# Mutation trials on a nanobody against an OmpR/PhoB-type domain

The target is an OmpR/PhoB-type domain-containing protein from Massilia.

Target sequence: MMGTMTRDERAGYTLSFADFDIEPRLRRLSRGGAVVRIGARAFDILWLLAEAPGQVLEHRYLLERAWAGRVVGEANLRVQIAALRRALDVEGVERYILNVPGRGYLLTAAVVRR

Starting nanobody, numbered sequentially rather than by an antibody scheme: QVQLQESGGGLVQPGGSLRLSCAASGSITSNTNMGWYRQDPGKGRELVALIFSDGEPVYAGSVKGRFTISRDNAKNTVYLEMSSLKPEDTAVYYCNAMQRPYFRSAPRFWGQGTQVTVSS

Here is the predicted structure of the unmutated complex.
């Protein structure tokens, strides 16, 4: 569930890393210009991470923001992280989405905001 | 304003070692996380290692067991000890500092980069 929109979010912006582009207003992920299929929860997690690259976002925080405050277990987060890794074509490789045991996840790529 | 100065890069043979240093000056706070990113030509920067203000390190999977990050808060300096170097470690290495964040607005600072080349 998307939180309160800012002016920047209403006007549309892009968060880019590697050959991926995240367009929050369109809820779209693309790679080299081609749309990448991704579920709503996995998209929200990626968006949260890309807004705070290099910062560990804790499990509780990700669960609260991506599930709109519903009470869900950490197993749901793990499923969505796996889906996110598939969408980023890094399944089985520890790239972009780094697990920090006991704390949370972070995005390892530097992000450019356009 | 924070300035970051990297040093210690160079040419090394596969299996060799290097130590990178990054000295920070200016308005460094005690809640600053520091780290190293690297960049291949034509690609984006990717995290190599991060060290939190409390001293806890985090490593990218590709460097775990080979690289060690540490910091000396008295000197405002972060180090990257690189061992068992491979040709795929060839990159420009950038020091990065991020003051402890509010979620979206954490100030970030970058050094100028130092080249590491691993070739036989």
């Amino acid at each position: 569930m998307m939180g309160t929109m800012t002016r920047d979010e209403r006007a549309g912006y892009t968060l880019s890393f590697a050959d991926f582009d995240i367009e929050p207003r369109l809820r779209r992920l693309s790679r080299g210009g081609a749309v990448v299929r991704i579920g709503a929860r996995a998209f929200d997690i990626l968006w949260l991470l890309a807004e705070a690259p290099g910062q560990v976002l804790e499990h509780r925080y990700l669960l609260e923001r991506a599930w709109a405050g519903r009470v869900v277990g950490e197993a749901n987060l793990r499923v969505q992280i796996a889906a996110l890794r598939r969408a980023l074509d890094v399944e089985g490789v520890e790239r972009y989405i780094l697990n920090v045991p006991g704390r949370g996840y972070l995005l390892t790529a530097a992000v450019v905001r356009r | 304003q924070v300035q970051l100065q990297e040093s210690g890069g160079g040419l090394v043979q596969p299996g060799g070692s290097l130590r990178l240093s990054c000295a920070a000056s200016g308005s460094i706070t005690s809640n600053t996380n520091m780290g190293w990113y690297r960049q291949d030509p034509g690609k984006g920067r990717e995290l190599v290692a991060l060290i939190f203000s409390d001293g806890e390190p985090v490593y990218a999977g590709s460097v775990k067991g080979r690289f060690t990050i540490s910091r000396d808060n008295a000197k405002n300096t972060v180090y990257l000890e690189m061992s068992s170097l491979k040709p795929e470690d060839t990159a420009v290495y950038y020091c990065n500092a991020m003051q402890r964040p509010y979620f979206r607005s954490a100030p970030r600072f970058w050094g100028q980069g130092t080249q590491v080349t691993v070739s036989s």

All structures and binding effects described here are computed predictions, not measurements.

## Trial 1: Met98→Thr

Met98, in the binder's CDR3 loop, rests against target Gln55. The Met98→Thr variant is predicted to perform worse than the parent sequence, here the starting design, and is dropped.

Thr98 still meets Gln55, while binder Lys43 comes near the like-charged target Arg95. A short, polar side chain may fill this space less well than flexible, nonpolar methionine.

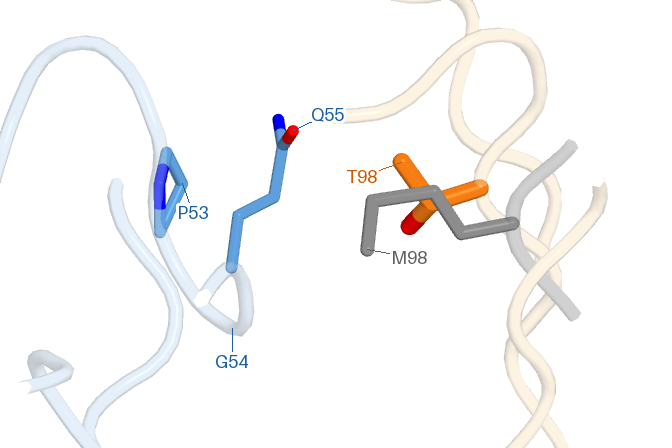
Met98→Thr beside target Pro53, Gly54 and Gln55, with the old side chain in gray, the new one in orange and target residues in blue. Only one of the repeated predictions is pictured each time, with dashes for its possible hydrogen bonds; the text counts only contacts that most of the models share.

## Trial 2: Met98→Tyr

The same methionine, next to target Gln55, becomes an aromatic residue. Met98→Tyr leaves the nanobody a weaker predicted binder, so Met98 stays.

Tyr98 keeps the Gln55 contact and adds a hydrogen bond to the backbone of target Gly54. The extra bond may not repay the cost of accommodating a rigid ring and taking its hydroxyl out of water.

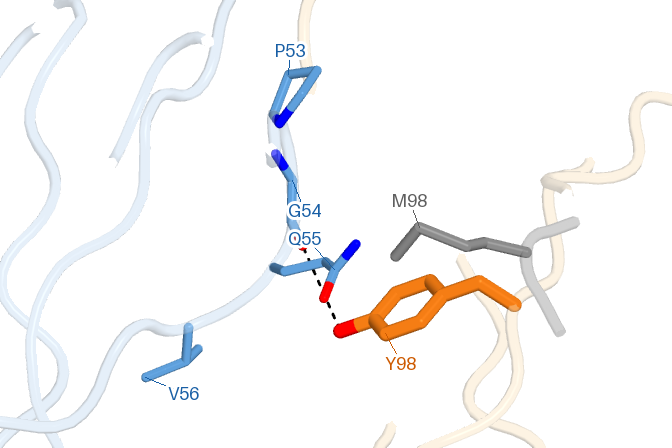
Met98→Tyr with target Pro53, Gly54, Gln55 and Val56.

## Trial 3: Phe52→Thr

Phe52, in CDR2, lies against target Val56 and Arg103. The bottom line on Phe52→Thr is that predicted binding is about the same, and the parent sequence stands.

Thr52 has no lasting target contact, but binder Leu50 now meets target Gly54. Either the ring contributes little overall or the new packing compensates for its loss.

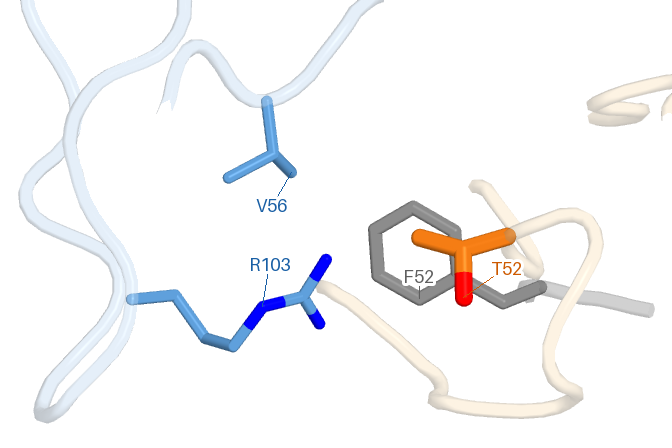
Phe52→Thr with target Val56 and Arg103.

## Trial 4: Tyr59→Ile

Tyr59, in CDR2, only grazes target Leu98. The binder with Tyr59→Ile is predicted to underperform the parent sequence and is set aside.

Ile59 finds no steady partner. Binder Glu56 gains packing against target Arg103, while binder Trp110 loses its contact with target Ala110. These scattered changes suggest that the tyrosine helps set how the nanobody sits.

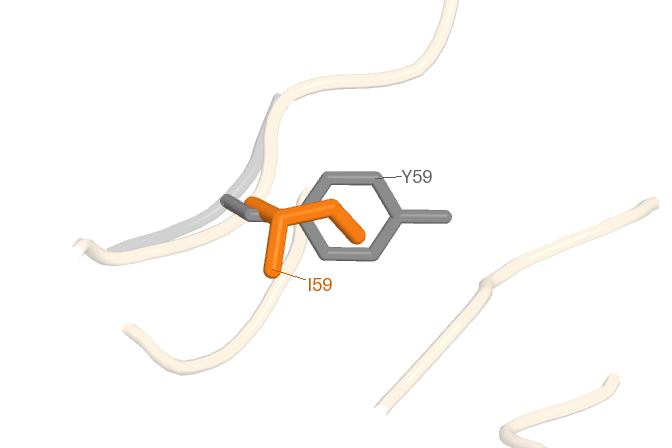
Tyr59→Ile, with no target residue near enough to draw.

## Trial 5: Pro101→Ile

Pro101, in CDR3, makes marginal contact with target Gln55. In the computational screen, Pro101→Ile is predicted to weaken binding greatly, and proline is retained.

The variant cannot be placed reliably on the target, so its contacts are unknown. Proline restricts backbone rotation, and that restraint may hold CDR3 in a suitable shape.

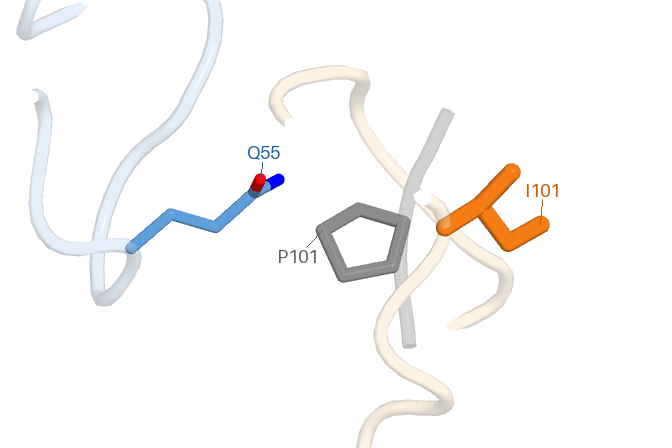
Pro101→Ile near target Gln55, with the variant laid onto the parent's pose.

## Trial 6: Pro101→Thr

The proline at the edge of target Gln55 now becomes a small polar residue. Modelled binding deteriorates sharply after Pro101→Thr, which is discarded.

Again no dependable binding arrangement emerges. Polar and nonpolar replacements fare alike, which points toward backbone geometry more than side-chain polarity.

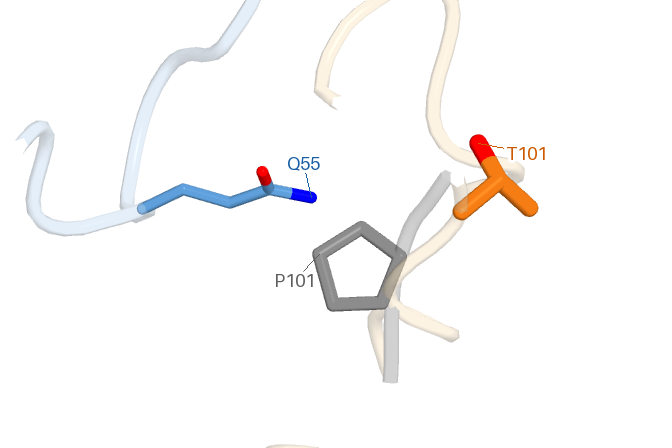
Pro101→Thr with target Gln55.

## Trial 7: Phe103→Met

Binder Phe103, in CDR3, hydrogen-bonds to target Gln55 through its backbone. The Phe103→Met variant is predicted to perform on par with the parent sequence and is not adopted.

Met103 keeps that bond, which needs no particular side chain and probably explains the tolerance. The backbone of binder Pro101 also bonds to Gln55, while binder Trp110 loses its packing against target Ala110.

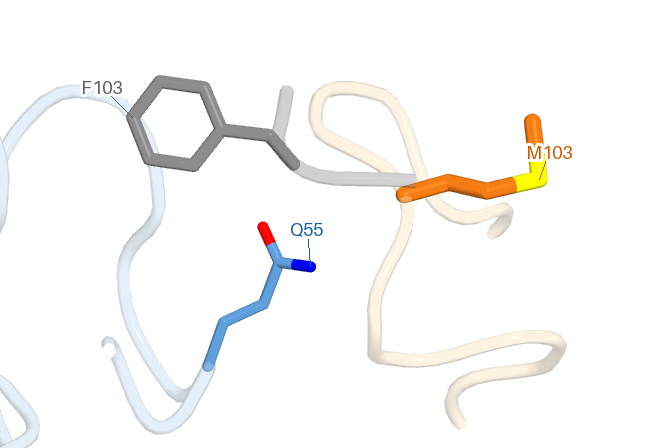
Phe103→Met near target Gln55, with the old binder laid onto the new pose.

## Trial 8: Arg108→Ser

Binder Arg108, in CDR3, lies against target Pro53 and hydrogen-bonds to its backbone. Arg108→Ser leaves the nanobody an about equally good binder in the prediction, and the parent sequence is unchanged.

Ser108 keeps neither interaction. They may be worth little on balance, since holding a long, flexible arginine in place has its own cost.

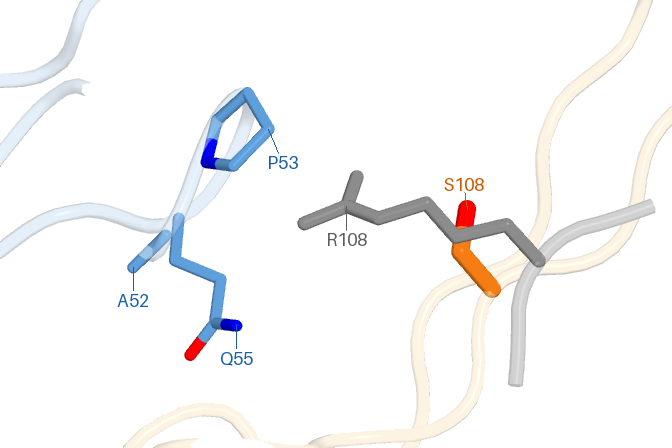
Arg108→Ser with target Ala52, Pro53 and Gln55.

## Trial 9: Arg104→Met

Arg104, in CDR3, forms a salt bridge with target Glu9 and also sits near the positively charged target Arg65. The bottom line on Arg104→Met is improved predicted binding, and this variant becomes the parent sequence.

Met104 lightly touches target Glu51, Gln55 and Tyr61, and binder Trp110 loses its contact with target Ala110. A neutral side chain plausibly relieves repulsion from Arg65 and sheds water more easily, outweighing the lost salt bridge.

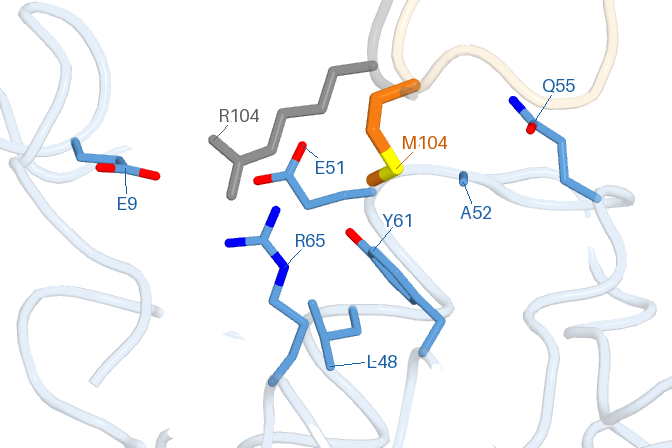
Arg104→Met among target residues including Glu9, Glu51, Gln55, Tyr61 and Arg65.

## Trial 10: Arg108→Gln

In the new parent sequence, binder Arg108 still rests on target Pro53 and bonds to its backbone. The binder with Arg108→Gln roughly matches the parent in predicted binding, so arginine stays.

Gln108 preserves the hydrogen bond without the packing. Together with the serine result, this suggests that neither interaction is decisive.

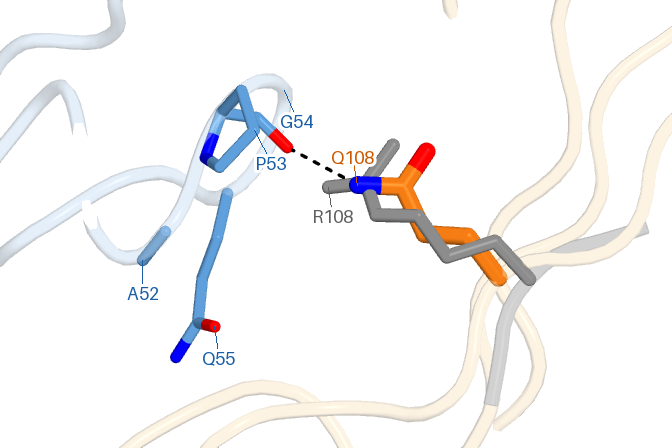
Arg108→Gln with target Ala52, Pro53, Gly54 and Gln55.

## Trial 11: Glu56→Ser

Binder Glu56, in CDR2, just reaches target Arg103. Glu56→Ser is predicted to leave binding essentially unchanged and is not carried forward.

Ser56 brushes Arg103 just as lightly, and binder Met104 settles against target Glu51. The negative charge at this position seems dispensable in this parent sequence.

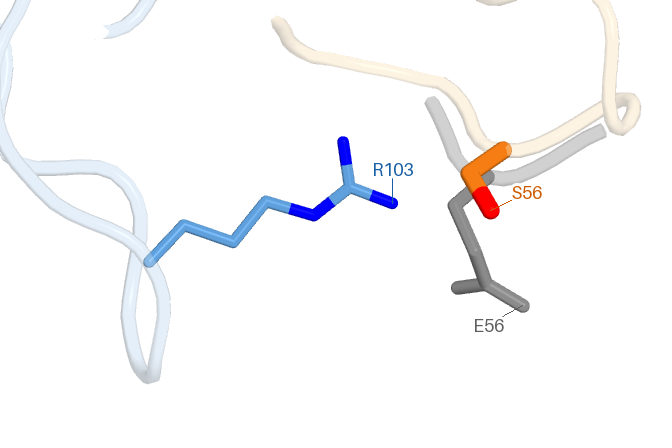
Glu56→Ser with target Arg103.

## Trial 12: Pro101→His

With Met104 in place, binder Pro101 still only skims target Gln55. Computed binding deteriorates severely after Pro101→His, and the mutation is rejected.

His101 holds no persistent target contact. Unlike isoleucine and threonine, histidine is not branched at its beta carbon, so the likely common cause is the loss of proline's backbone restraint.

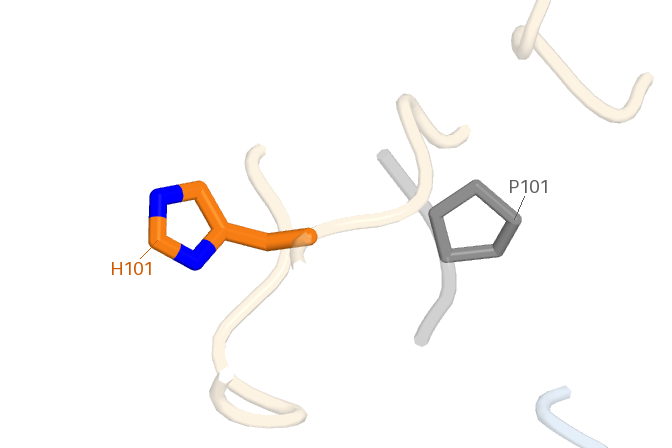
Pro101→His, with the old binder laid onto the new pose and no target residue near enough to draw.

## Trial 13: Met98→Tyr

Tyrosine is now tried alongside Met104, in a parent sequence whose Met98 contacts target Gly54 and Gln55. Against the target, the Met98→Tyr variant is predicted to perform worse, and methionine remains.

Tyr98 keeps both contacts and bonds to the Gly54 backbone. Binder Met104 adds a backbone-to-backbone hydrogen bond with target Glu51 and packing against target Glu51 and Pro53. These richer contacts do not explain the result, though it agrees with trial 2.

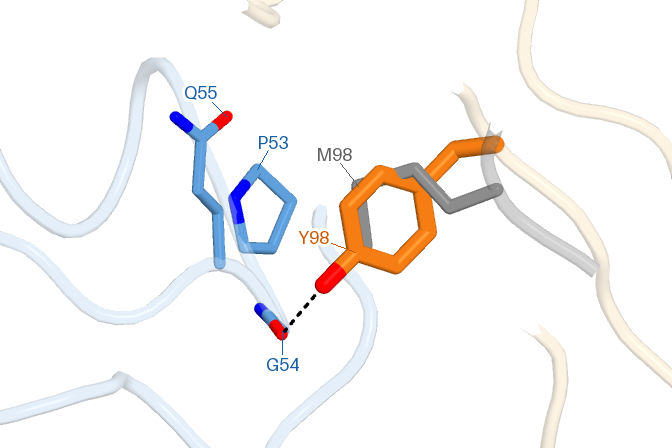
Met98→Tyr with target Pro53, Gly54 and Gln55.

## Trial 14: Leu50→Ile

Leu50, in CDR2, has glancing contacts with target Gly54 and Leu106. Leu50→Ile leaves the nanobody a much weaker predicted binder and is dropped.

Ile50 still grazes Gly54 but no longer reaches Leu106, while binder Met104 gains packing against target Glu51. Such small changes hardly account for so large an effect. Branching closer to the backbone may disturb the nanobody's own packing beneath the interface.

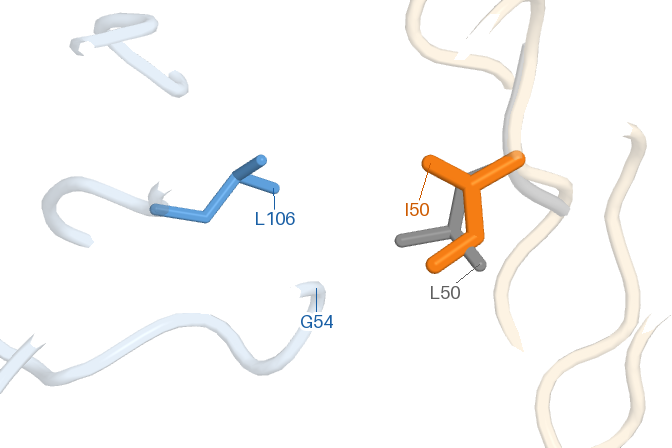
Leu50→Ile with target Gly54 and Leu106.

## Trial 15: Pro101→Arg

Binder Pro101, in faint contact with target Gln55, becomes a long, charged residue. The bottom line on Pro101→Arg is far poorer predicted binding, so the parent sequence stands.

The modelled complex is too uncertain to interpret. Four chemically different replacements now support the inference that CDR3 depends on the shape proline imposes.

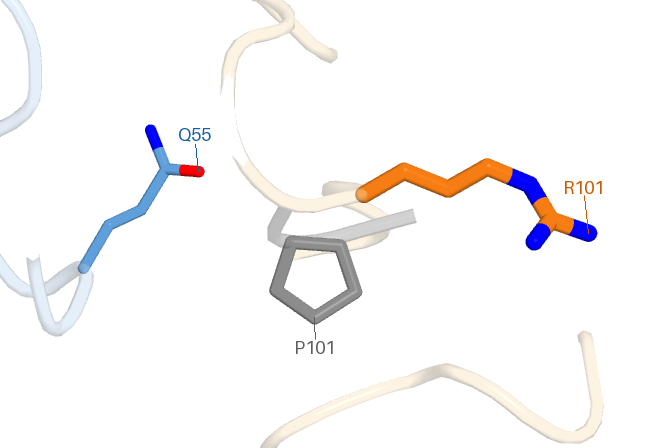
Pro101→Arg with target Gln55.

## Trial 16: Asp54→Gln

Binder Asp54, in CDR2, forms a salt bridge with target Arg103. The binder with Asp54→Gln is predicted to roughly match the parent sequence, and aspartate is kept.

Gln54 has no stable partner, and binder Val58 loses its packing against target Leu98. Salt bridges open to water often contribute little net energy, which may be the case here.

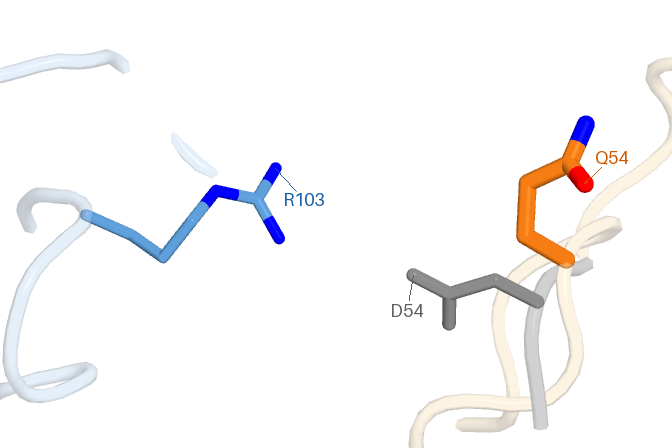
Asp54→Gln with target Arg103.

## Trial 17: Phe52→Leu

In the current parent sequence, Phe52 of CDR2 contacts target Val56, Val100 and Arg103. In the computational screen, Phe52→Leu is predicted to strengthen binding, and it joins Arg104→Met in the parent sequence.

Leu52 retains only the Val56 contact. Binder Met104 gains packing against target Glu51, and binder Val58 loses its contact with target Leu98. The contacts alone do not explain the gain. Leucine may fit beside Val56 more easily than a rigid ring, while supplying the nonpolar contact that threonine lacks in trial 3.

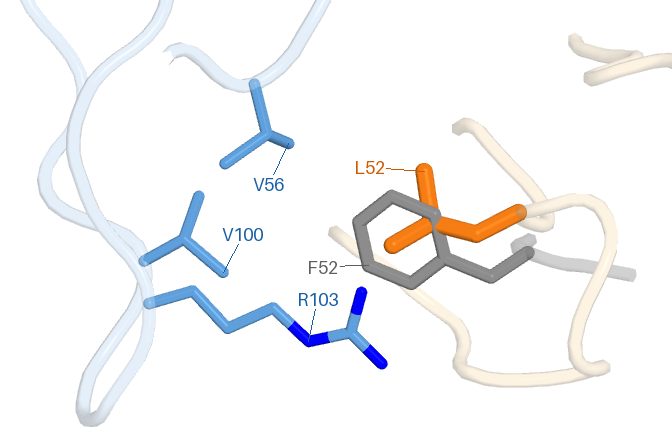
Phe52→Leu with target Val56, Val100 and Arg103.

## Trial 18: Phe103→Pro

Binder Phe103 now only brushes target Gln55. Predicted binding remains comparable after Phe103→Pro, which is not taken forward.

Pro103 makes no consistent target contact, and binder Glu56 gains packing against target Arg103. As with methionine, the result suggests that the aromatic ring adds little at this CDR3 position.

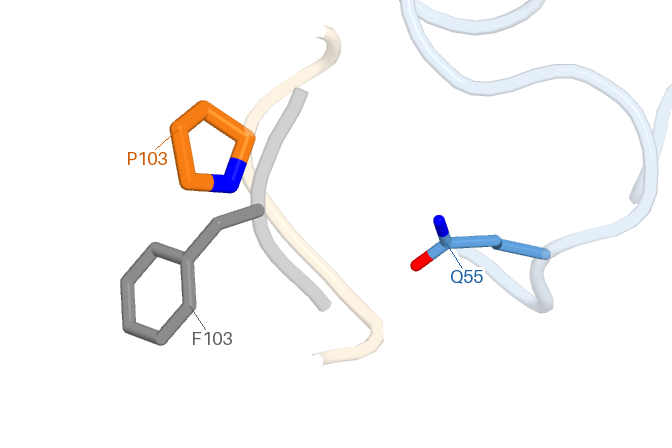
Phe103→Pro with target Gln55.

## Trial 19: Met98→Lys

Binder Met98 sits against target Gly54 in this parent sequence. The Met98→Lys variant is predicted to perform worse and is discarded.

Lys98 contacts target Gln55 instead. Binder Met104 gains packing against target Ala52, while binder Arg108 loses its packing against target Pro53. Lysine is long and flexible like methionine, so the penalty may come from placing a charge where a nonpolar group fits better.

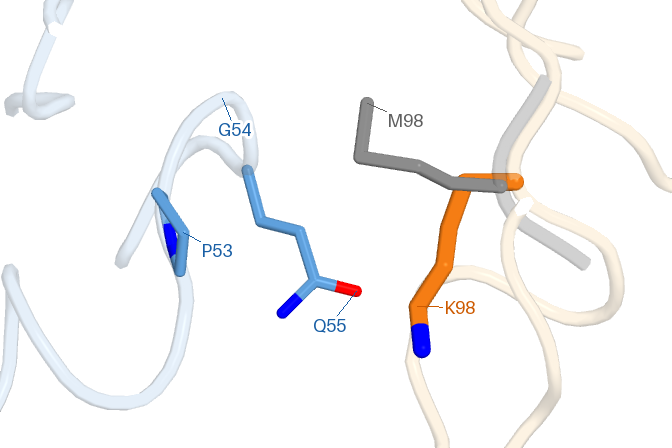
Met98→Lys with target Pro53, Gly54 and Gln55.

## Final design: Phe52→Leu + Arg104→Met

The best design carries Phe52→Leu + Arg104→Met. It is predicted to bind better than the starting nanobody, and its interface is modelled with confidence.

Final sequence: QVQLQESGGGLVQPGGSLRLSCAASGSITSNTNMGWYRQDPGKGRELVALILSDGEPVYAGSVKGRFTISRDNAKNTVYLEMSSLKPEDTAVYYCNAMQRPYFMSAPRFWGQGTQVTVSS

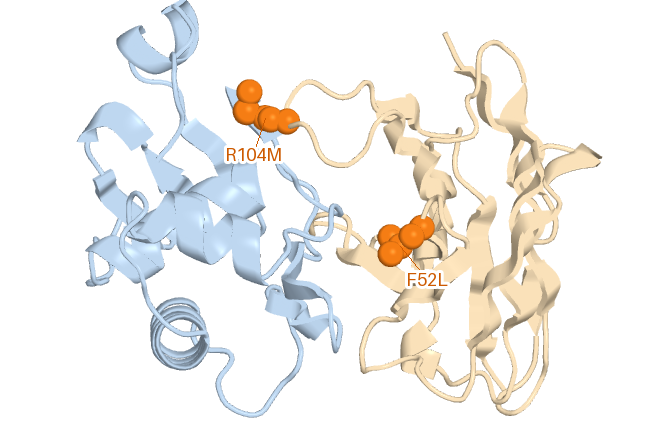
The whole final complex, with the target in pale blue, the binder in pale orange and the side chains from Phe52→Leu + Arg104→Met as orange spheres.

## What this target wants from a binder

In the final model, the nanobody framework carries much of the interface. Binder Arg45 and Leu47 pair backbone to backbone with target Ala110 and Thr108, respectively, and binder Tyr37 and Trp110 rest against Ala110. Binder Glu46 and Lys64 form salt bridges with target Arg95 and Glu94. No trial changes these positions, so their side-chain needs are untested, as are those of binder Val58 against target Val100.

In the loops, the predictions favor medium-sized, nonpolar side chains along the target stretch from Glu51 to Val56: binder Leu52 against Val56, Met98 against Gly54 and Met104 against Glu51. They argue against arginine at binder position 104, near target Arg65, and against threonine, tyrosine or lysine at position 98.

The predictions also strongly favor keeping binder Pro101 and Leu50, and more moderately Tyr59. These touch the target only lightly in the trials that change them, so their role is probably structural. Binder positions 54, 56, 103 and 108 tolerate the single replacements tried, without gain. Overall, the predictions favor preserving loop shape and nonpolar fit over adding hydrogen bonds or keeping every salt bridge.